Substitutions in a minibinder against a Rhodococcus LysM domain/BON superfamily protein

The target is a LysM domain/BON superfamily protein from Rhodococcus, or possibly one domain of it: MVAGETLSELARRWYGEAQLHPIISFPNRIADPDHVEVGRVLIRPGLNFRHTVVAGDTLRALAQHHYGNAEMFPIVAAADHIADPNKITVGQVLFFPDLTDF

The starting minibinder is: SSKFEKLLKEQQKKFYELIEESKKKAKSSKELLELSFDSMMNYVEKFKKENKDDKESVKFVNALFFIIMKDLQEALEEEEKNQ

In silico complex, binder last:
């Protein structure tokens, strides 16, 4: 982050929309978007969505639904730290990384 | 193992190698995050150029980059709490 740049300006640069600055502040643990230290390294997050596991869910079926490709389930396992993709639990909250481009 | 299971293993290994290289240079957790972000981002840009015709793999590797950077930041924050 450079001197004089706000999170809104950064969000515009990264995502094309200044009002998306909360996407930057939450993953980077920024409580006050107006007091970000110059030179702080910020993680640029992809957009995500959440899904709560219900009976009958599998990572492959969920990947097919959200990405159009069941074989992409390993990115969900990586994001949610799932060691065994065949062992997901009803009520478990999963994050699905947004694979649309920036 | 599927294409994306293989891709995950290969790219995780490469990203962690870049983090280990950055650890040799970094003098602080902040510098480690900065060096790792820069080296991994340069690698991802190279991967995109070399794999332009495989958009799903490019999207996969790009998402993995952010996952690993977030995991690194969280691990370093946890270490600071335990000092």
């Amino acid at each position: 982050m450079v001197a004089g740049e706000t999170l809104s300006e950064l969000a515009r640069r990264w995502y094309g929309e200044a009002q998306l600055h909360p996407i930057i502040s939450f993953p980077n643990r920024i409580a006050d978007p107006d007091h970000v230290e110059v030179g702080r390294v910020l993680i640029r997050p992809g957009l995500n969505f959440r899904h709560t596991v219900v009976a009958g869910d599998t990572l492959r079926a969920l990947a097919q639904h959200h990405y159009g490709n069941a074989e992409m389930f390993p990115i969900v396992a990586a994001a949610d730290h799932i060691a065994d993709p065949n062992k997901i639990t009803v009520g478990q909250v999963l994050f699905f990384p947004d694979l649309t481009d920036f | 193992s599927s294409k994306f299971e293989k891709l995950l293993k290969e790219q995780q290994k490469k990203f962690y190698e870049l983090i280990e290289e950055s650890k040799k240079k970094a003098k602080s957790s902040k510098e480690l995050l900065e060096l790792s972000f820069d080296s991994m981002m340069n690698y991802v840009e190279k991967f995109k150029k070399e794999n332009k015709d495989d958009k799903e793999s490019v999207k996969f590797v790009n998402a993995l980059f952010f996952i690993i950077m977030k995991d690194l930041q969280e691990a370093l924050e946890e270490e600071e709490k335990n000092q």

All structures and binding changes described here are computed predictions, and none is confirmed by measurement.

1. The first round makes N62→Q, F66→L and Q73→L in binder helix 3. Beforehand, N62 rests on target F102, F66 on target P45, and Q73 has no lasting contact. With these substitutions, the binder likely ranks far above the starting design, and it becomes the baseline for subsequent rounds. The pose shifts: Q62 adds a hydrogen bond to target D101, L66 meets target P45 and F102, and L73 covers target L20 and P22. Binder F37 and M41 reach target P22 and F26, respectively. Wider nonpolar contact may explain the gain, though no single substitution can be credited.

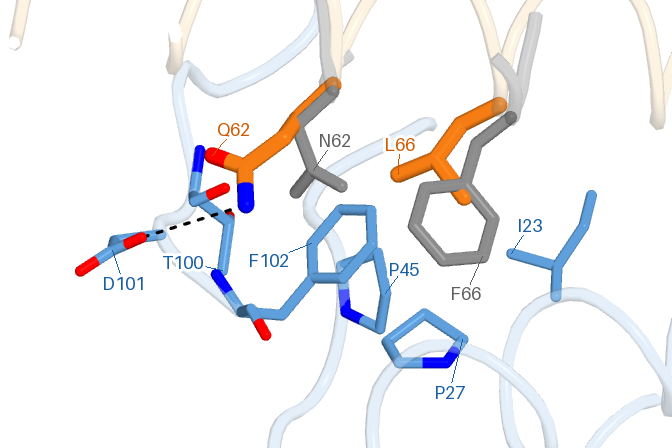
F66→L and N62→Q are shown near target P45, D101 and F102, with the old binder laid onto the new pose, old side chains gray, new ones orange and target residues blue. Only one of the repeated predictions is pictured each time, with dashes for its possible hydrogen bonds; the text goes by what most predictions agree on, which may be fewer bonds.

2. F37→Y, E45→D and K70→Y come together. F37 lies against target P22 and F26, E45 forms a salt bridge with target R29, and K70 lies along target L20 and I23. The combination is a large predicted loss for binding and is discarded. Y37 keeps only target F26, D45 loses the bridge, and Y70 merely grazes target I23. Each position gives up contact, so any could contribute.

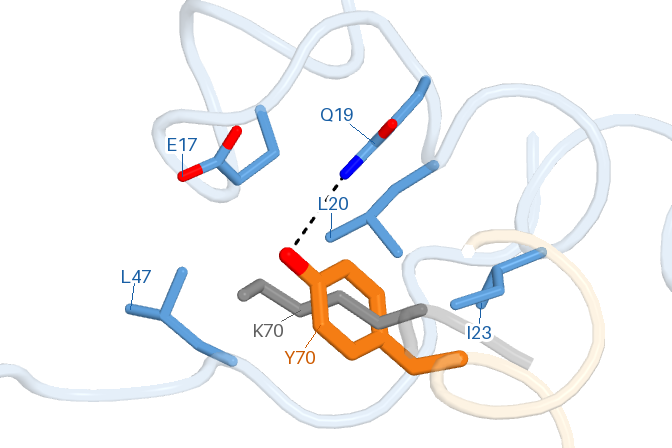
K70→Y is shown with target L20, I23 and L47.

3. Q12→A, F37→V and K48→H alter binder helices 1 and 2. Q12 brushes target A78, F37 meets target P22 and F26, and K48 pairs with target D101 near the like charge of target R29. The interface afterward is plausibly much less stable, so the baseline stands. No reliable pose emerges, which leaves the cause unresolved.

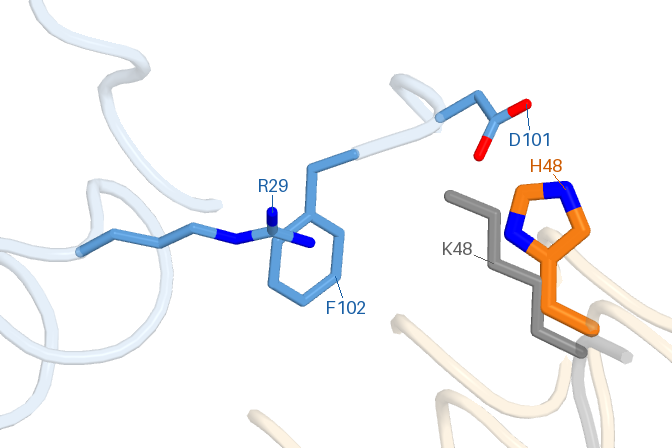
K48→H is shown with target R29, D101 and F102.

4. Q12→E alone changes the helix 1 residue that brushes target A78. With it in place, predicted binding is weaker than for the baseline. E12 holds no steady contact with the target, and the contacts do not explain the loss.

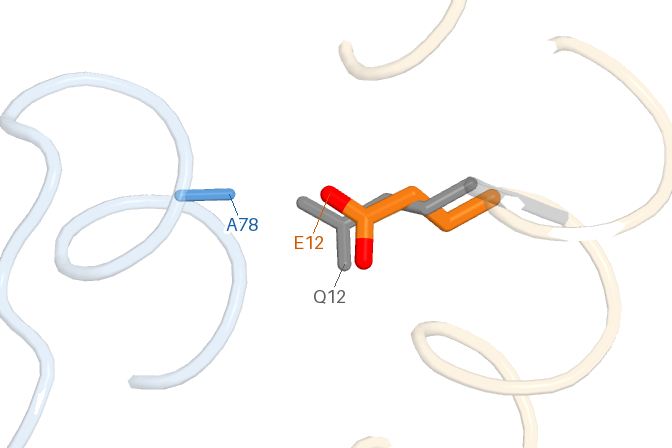
Q12→E is shown with target A78.

5. M41→K replaces a helix 2 side chain that touches target F26 and F102. With this substitution, the binder likely ranks far below the baseline. K41 leaves both rings and sits near target R29, which loses its salt bridge to binder E45. Lysine probably trades useful nonpolar packing for repulsion between positive charges.

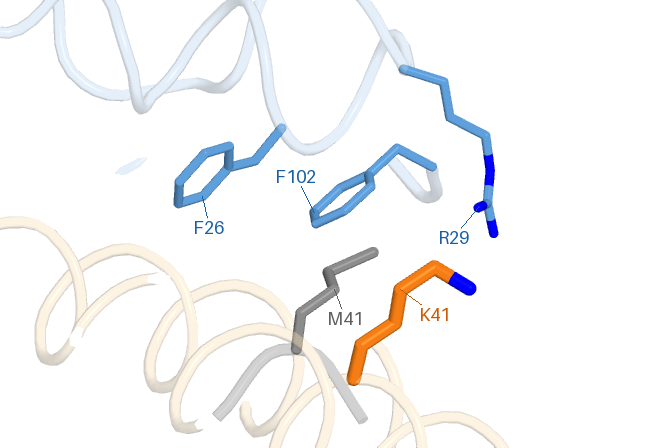
M41→K is shown with target F26, R29 and F102.

6. L73→R changes the helix 3 leucine covering target L20 and P22. It is a large computed loss for binding. R73 retains only target P22, and binder F37, M41 and E45 each lose contact with a target partner. A long, charged side chain seems poorly suited to this nonpolar patch.

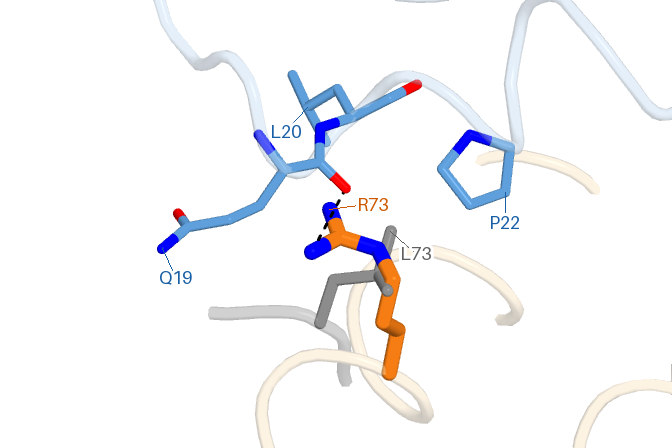
L73→R is shown with target Q19, L20 and P22.

7. L64→I changes a helix 3 residue in light contact with target I75 and A78. The interface is plausibly as stable as before, and leucine is retained. I64 still skims target I75, while binder F60 exchanges target P74 for M72. This marginal position apparently accepts either isomer.

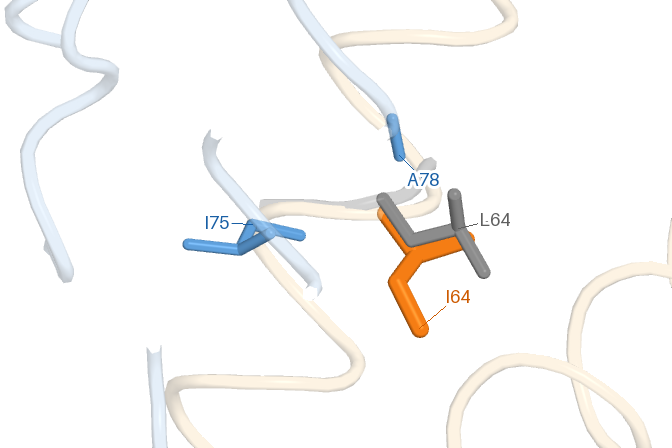
L64→I is shown with target I75 and A78.

8. V44→I enlarges a helix 2 residue that has no persistent target contact. With it in place, binding is expected to be much weaker than for the baseline. I44 also stays off the target, but binder M69 loses target P22 and I23. The effect may be indirect, with the added bulk disturbing how the binder's helices fit together.

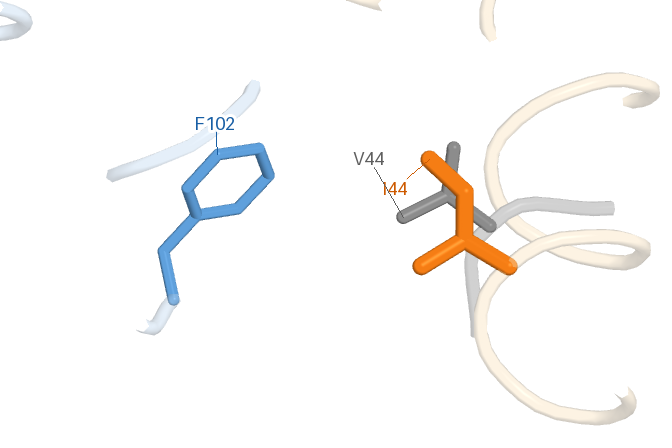
V44→I is shown with target F102.

9. D38→P replaces a helix 2 aspartate that only grazes target F26. With proline, the binder likely ranks above the baseline, and the substitution is carried forward. P38 now rests against target F26. Although proline often strains a helix, its nonpolar ring probably suits this aromatic partner better than a carboxylate does.

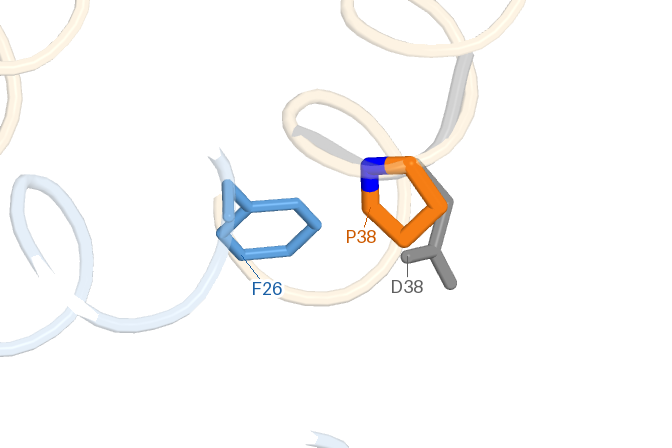
D38→P is shown with target F26.

10. L73→A shortens the side chain lying on target L20 and P22. The modelled result is a large loss for binding. A73 touches target Q19 and L20 and makes a backbone hydrogen bond to the former, but gives up target P22. Binder P38 also leaves target F26. The new bond apparently cannot replace the packing that leucine supports.

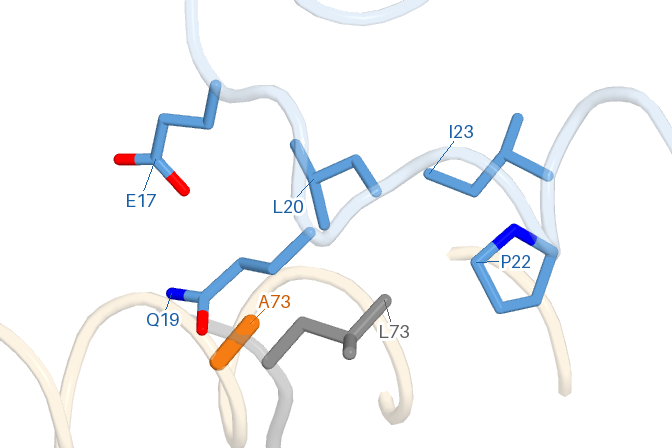
L73→A is shown with target Q19, L20 and P22.

11. L66→T alters the helix 3 residue seated against target P27, P45 and F102. The resulting interface is plausibly less stable. T66 only skims target I23, P45, L47 and F102. Binder Q62 gains hydrogen bonds to the target backbone, but binder K48 loses its bridge to target D101. Threonine is probably too small and polar for this hydrophobic site.

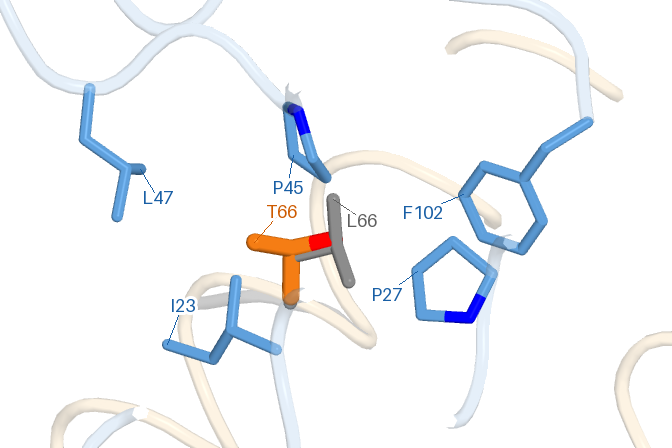
L66→T is shown with target I23, P27, P45, L47 and F102.

12. E56→Q, F60→M and L73→Y all fall in helix 3. E56 hydrogen-bonds to target N69 and touches target M72, F60 rests on target P74 and I75, and L73 on target L20 and P22. With these in place, predicted binding is much weaker than for the baseline. Q56 lacks the hydrogen bond, M60 meets target M72 and I75, and Y73 meets target Q19 and L20. Leaving the target prolines may matter, but the effects cannot be separated.

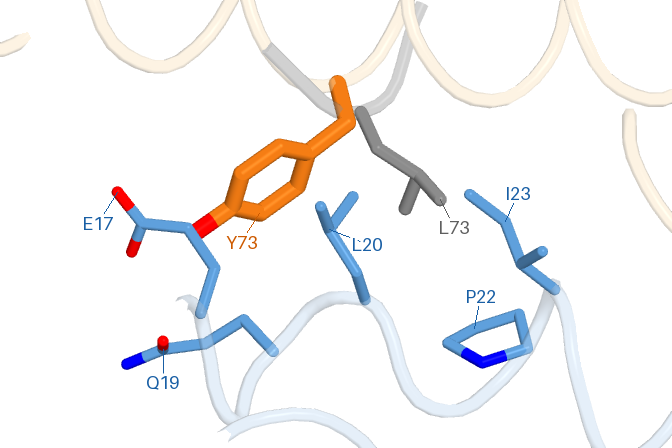
L73→Y is shown with target Q19, L20 and P22.

13. F4→I and L8→I in helix 1 accompany E45→D. F4 touches target E71, M72 and P74, L8 touches target P74 and A78, and E45 pairs with target R29. The binder likely ranks alongside the baseline, which is kept. Both isoleucines contact target P74, and D45 holds the salt bridge, unlike in round 2. Preserving these interactions may suffice, though gains and losses could also cancel.

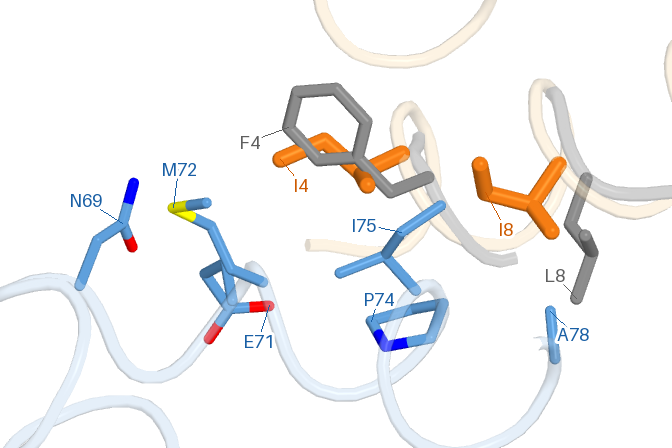
F4→I and L8→I are shown with target E71, M72, P74, I75 and A78.

14. E5→F, Q62→Y and E77→H are combined. E5 lies on target F73 and P74, Q62 on target D101 and F102, and E77 on target Q19. The set is a large predicted loss for binding. F5 and H77 keep the same partners, whereas Y62 loses target D101. Binder M41 also leaves target F102, and the salt bridge from binder E45 breaks. Tyrosine may crowd this region, but its role is not isolated.

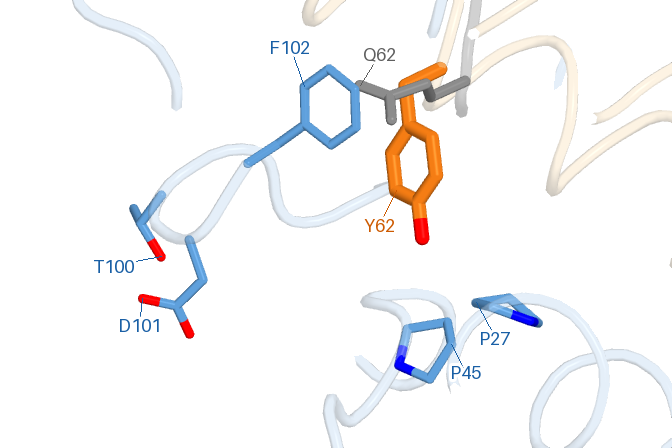
Q62→Y is shown with target T100, D101 and F102.

15. E56→T replaces the helix 3 glutamate that hydrogen-bonds to target N69 and touches target M72. The interface is plausibly as stable as before, and the baseline stands. T56 loses the bond but keeps target M72, which binder F60 now also reaches. The bond therefore seems dispensable, or is offset by the added packing.

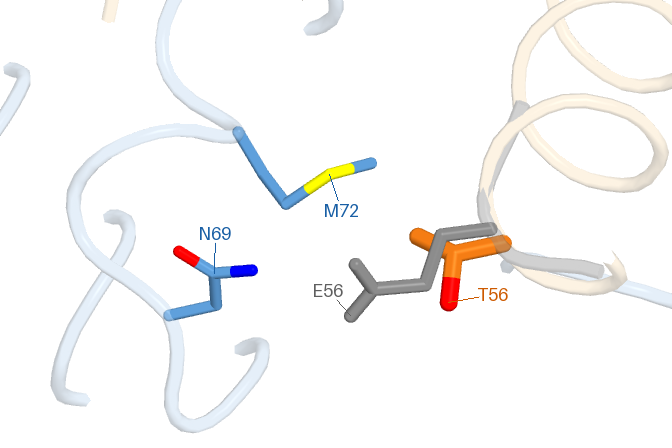
E56→T is shown with target N69 and M72.

16. L66→I reshapes the side chain against target P27, P45 and F102. With it in place, computed binding is stronger, and this design becomes the baseline. I66 keeps target F102 and exchanges the prolines for target I23 and L47, while binder K70 gains target F95. Threonine branches at the same carbon yet fares worse, so the benefit probably requires isoleucine's nonpolar bulk as well as its shape.

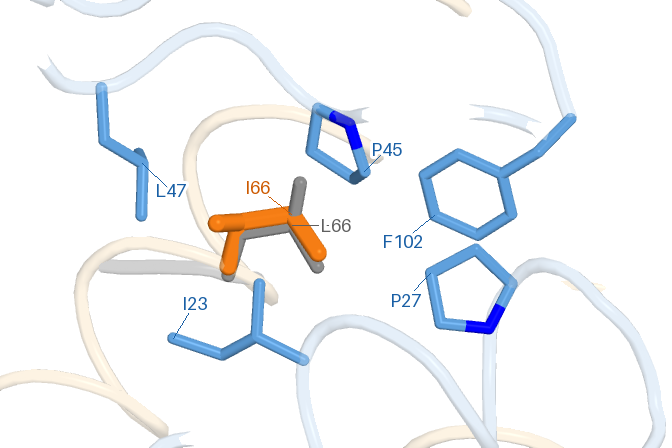
L66→I is shown with target I23, P27, P45, L47 and F102.

17. L73→Q restores the starting residue where leucine covers target L20 and P22. With glutamine, the binder likely ranks below the baseline. Q73 touches target Q19 and L20 but leaves target P22, and binder K70 loses target F95. Binder E77 also nears the like charge of target E17. This isolated reversal suggests that leucine contributes to the gain in round 1.

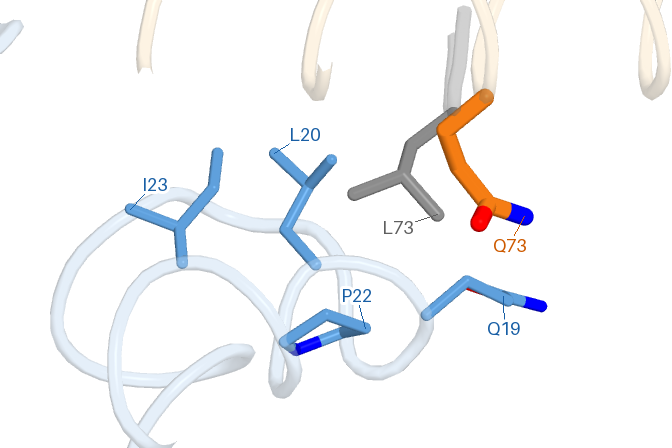
L73→Q is shown with target Q19, L20 and P22.

The best design comes from round 16. It carries D38→P, N62→Q, F66→I and Q73→L, has a confidently modelled interface, and is predicted to bind far better than the start. Its sequence is: SSKFEKLLKEQQKKFYELIEESKKKAKSSKELLELSFPSMMNYVEKFKKENKDDKESVKFVQALFIIIMKDLLEALEEEEKNQ

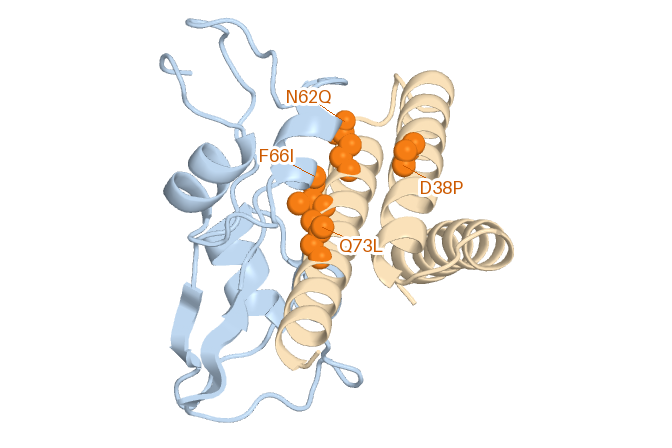
The final complex is shown with the target pale blue, the binder pale orange and the side chains that differ from the start as orange spheres.

Against this target, the predictions favor a broad nonpolar face centered on binder helix 3. The clearest preferences are leucine at 73, over target L20 and P22, and isoleucine at 66, against target I23, L47 and F102. Binder F37, P38, M41, F65 and M69 gather around target F26, with proline preferred to aspartate at 38. Binder F4, L8, F60, A63 and I67 cover the target helix bearing P74 and I75. Polar contacts accompany this face, with binder E45 pairing with target R29 and binder K48 and Q62 with target D101, though their separate worth is untested.

The predictions tolerate isoleucine at 64, threonine at 56, and the joint change to I4, I8 and D45. They disfavor lysine at 41, a small polar residue at 66, and a short, polar or charged residue at 73. They also disfavor glutamate at 12 and added bulk at 44, so a position with little target contact is not necessarily free to vary.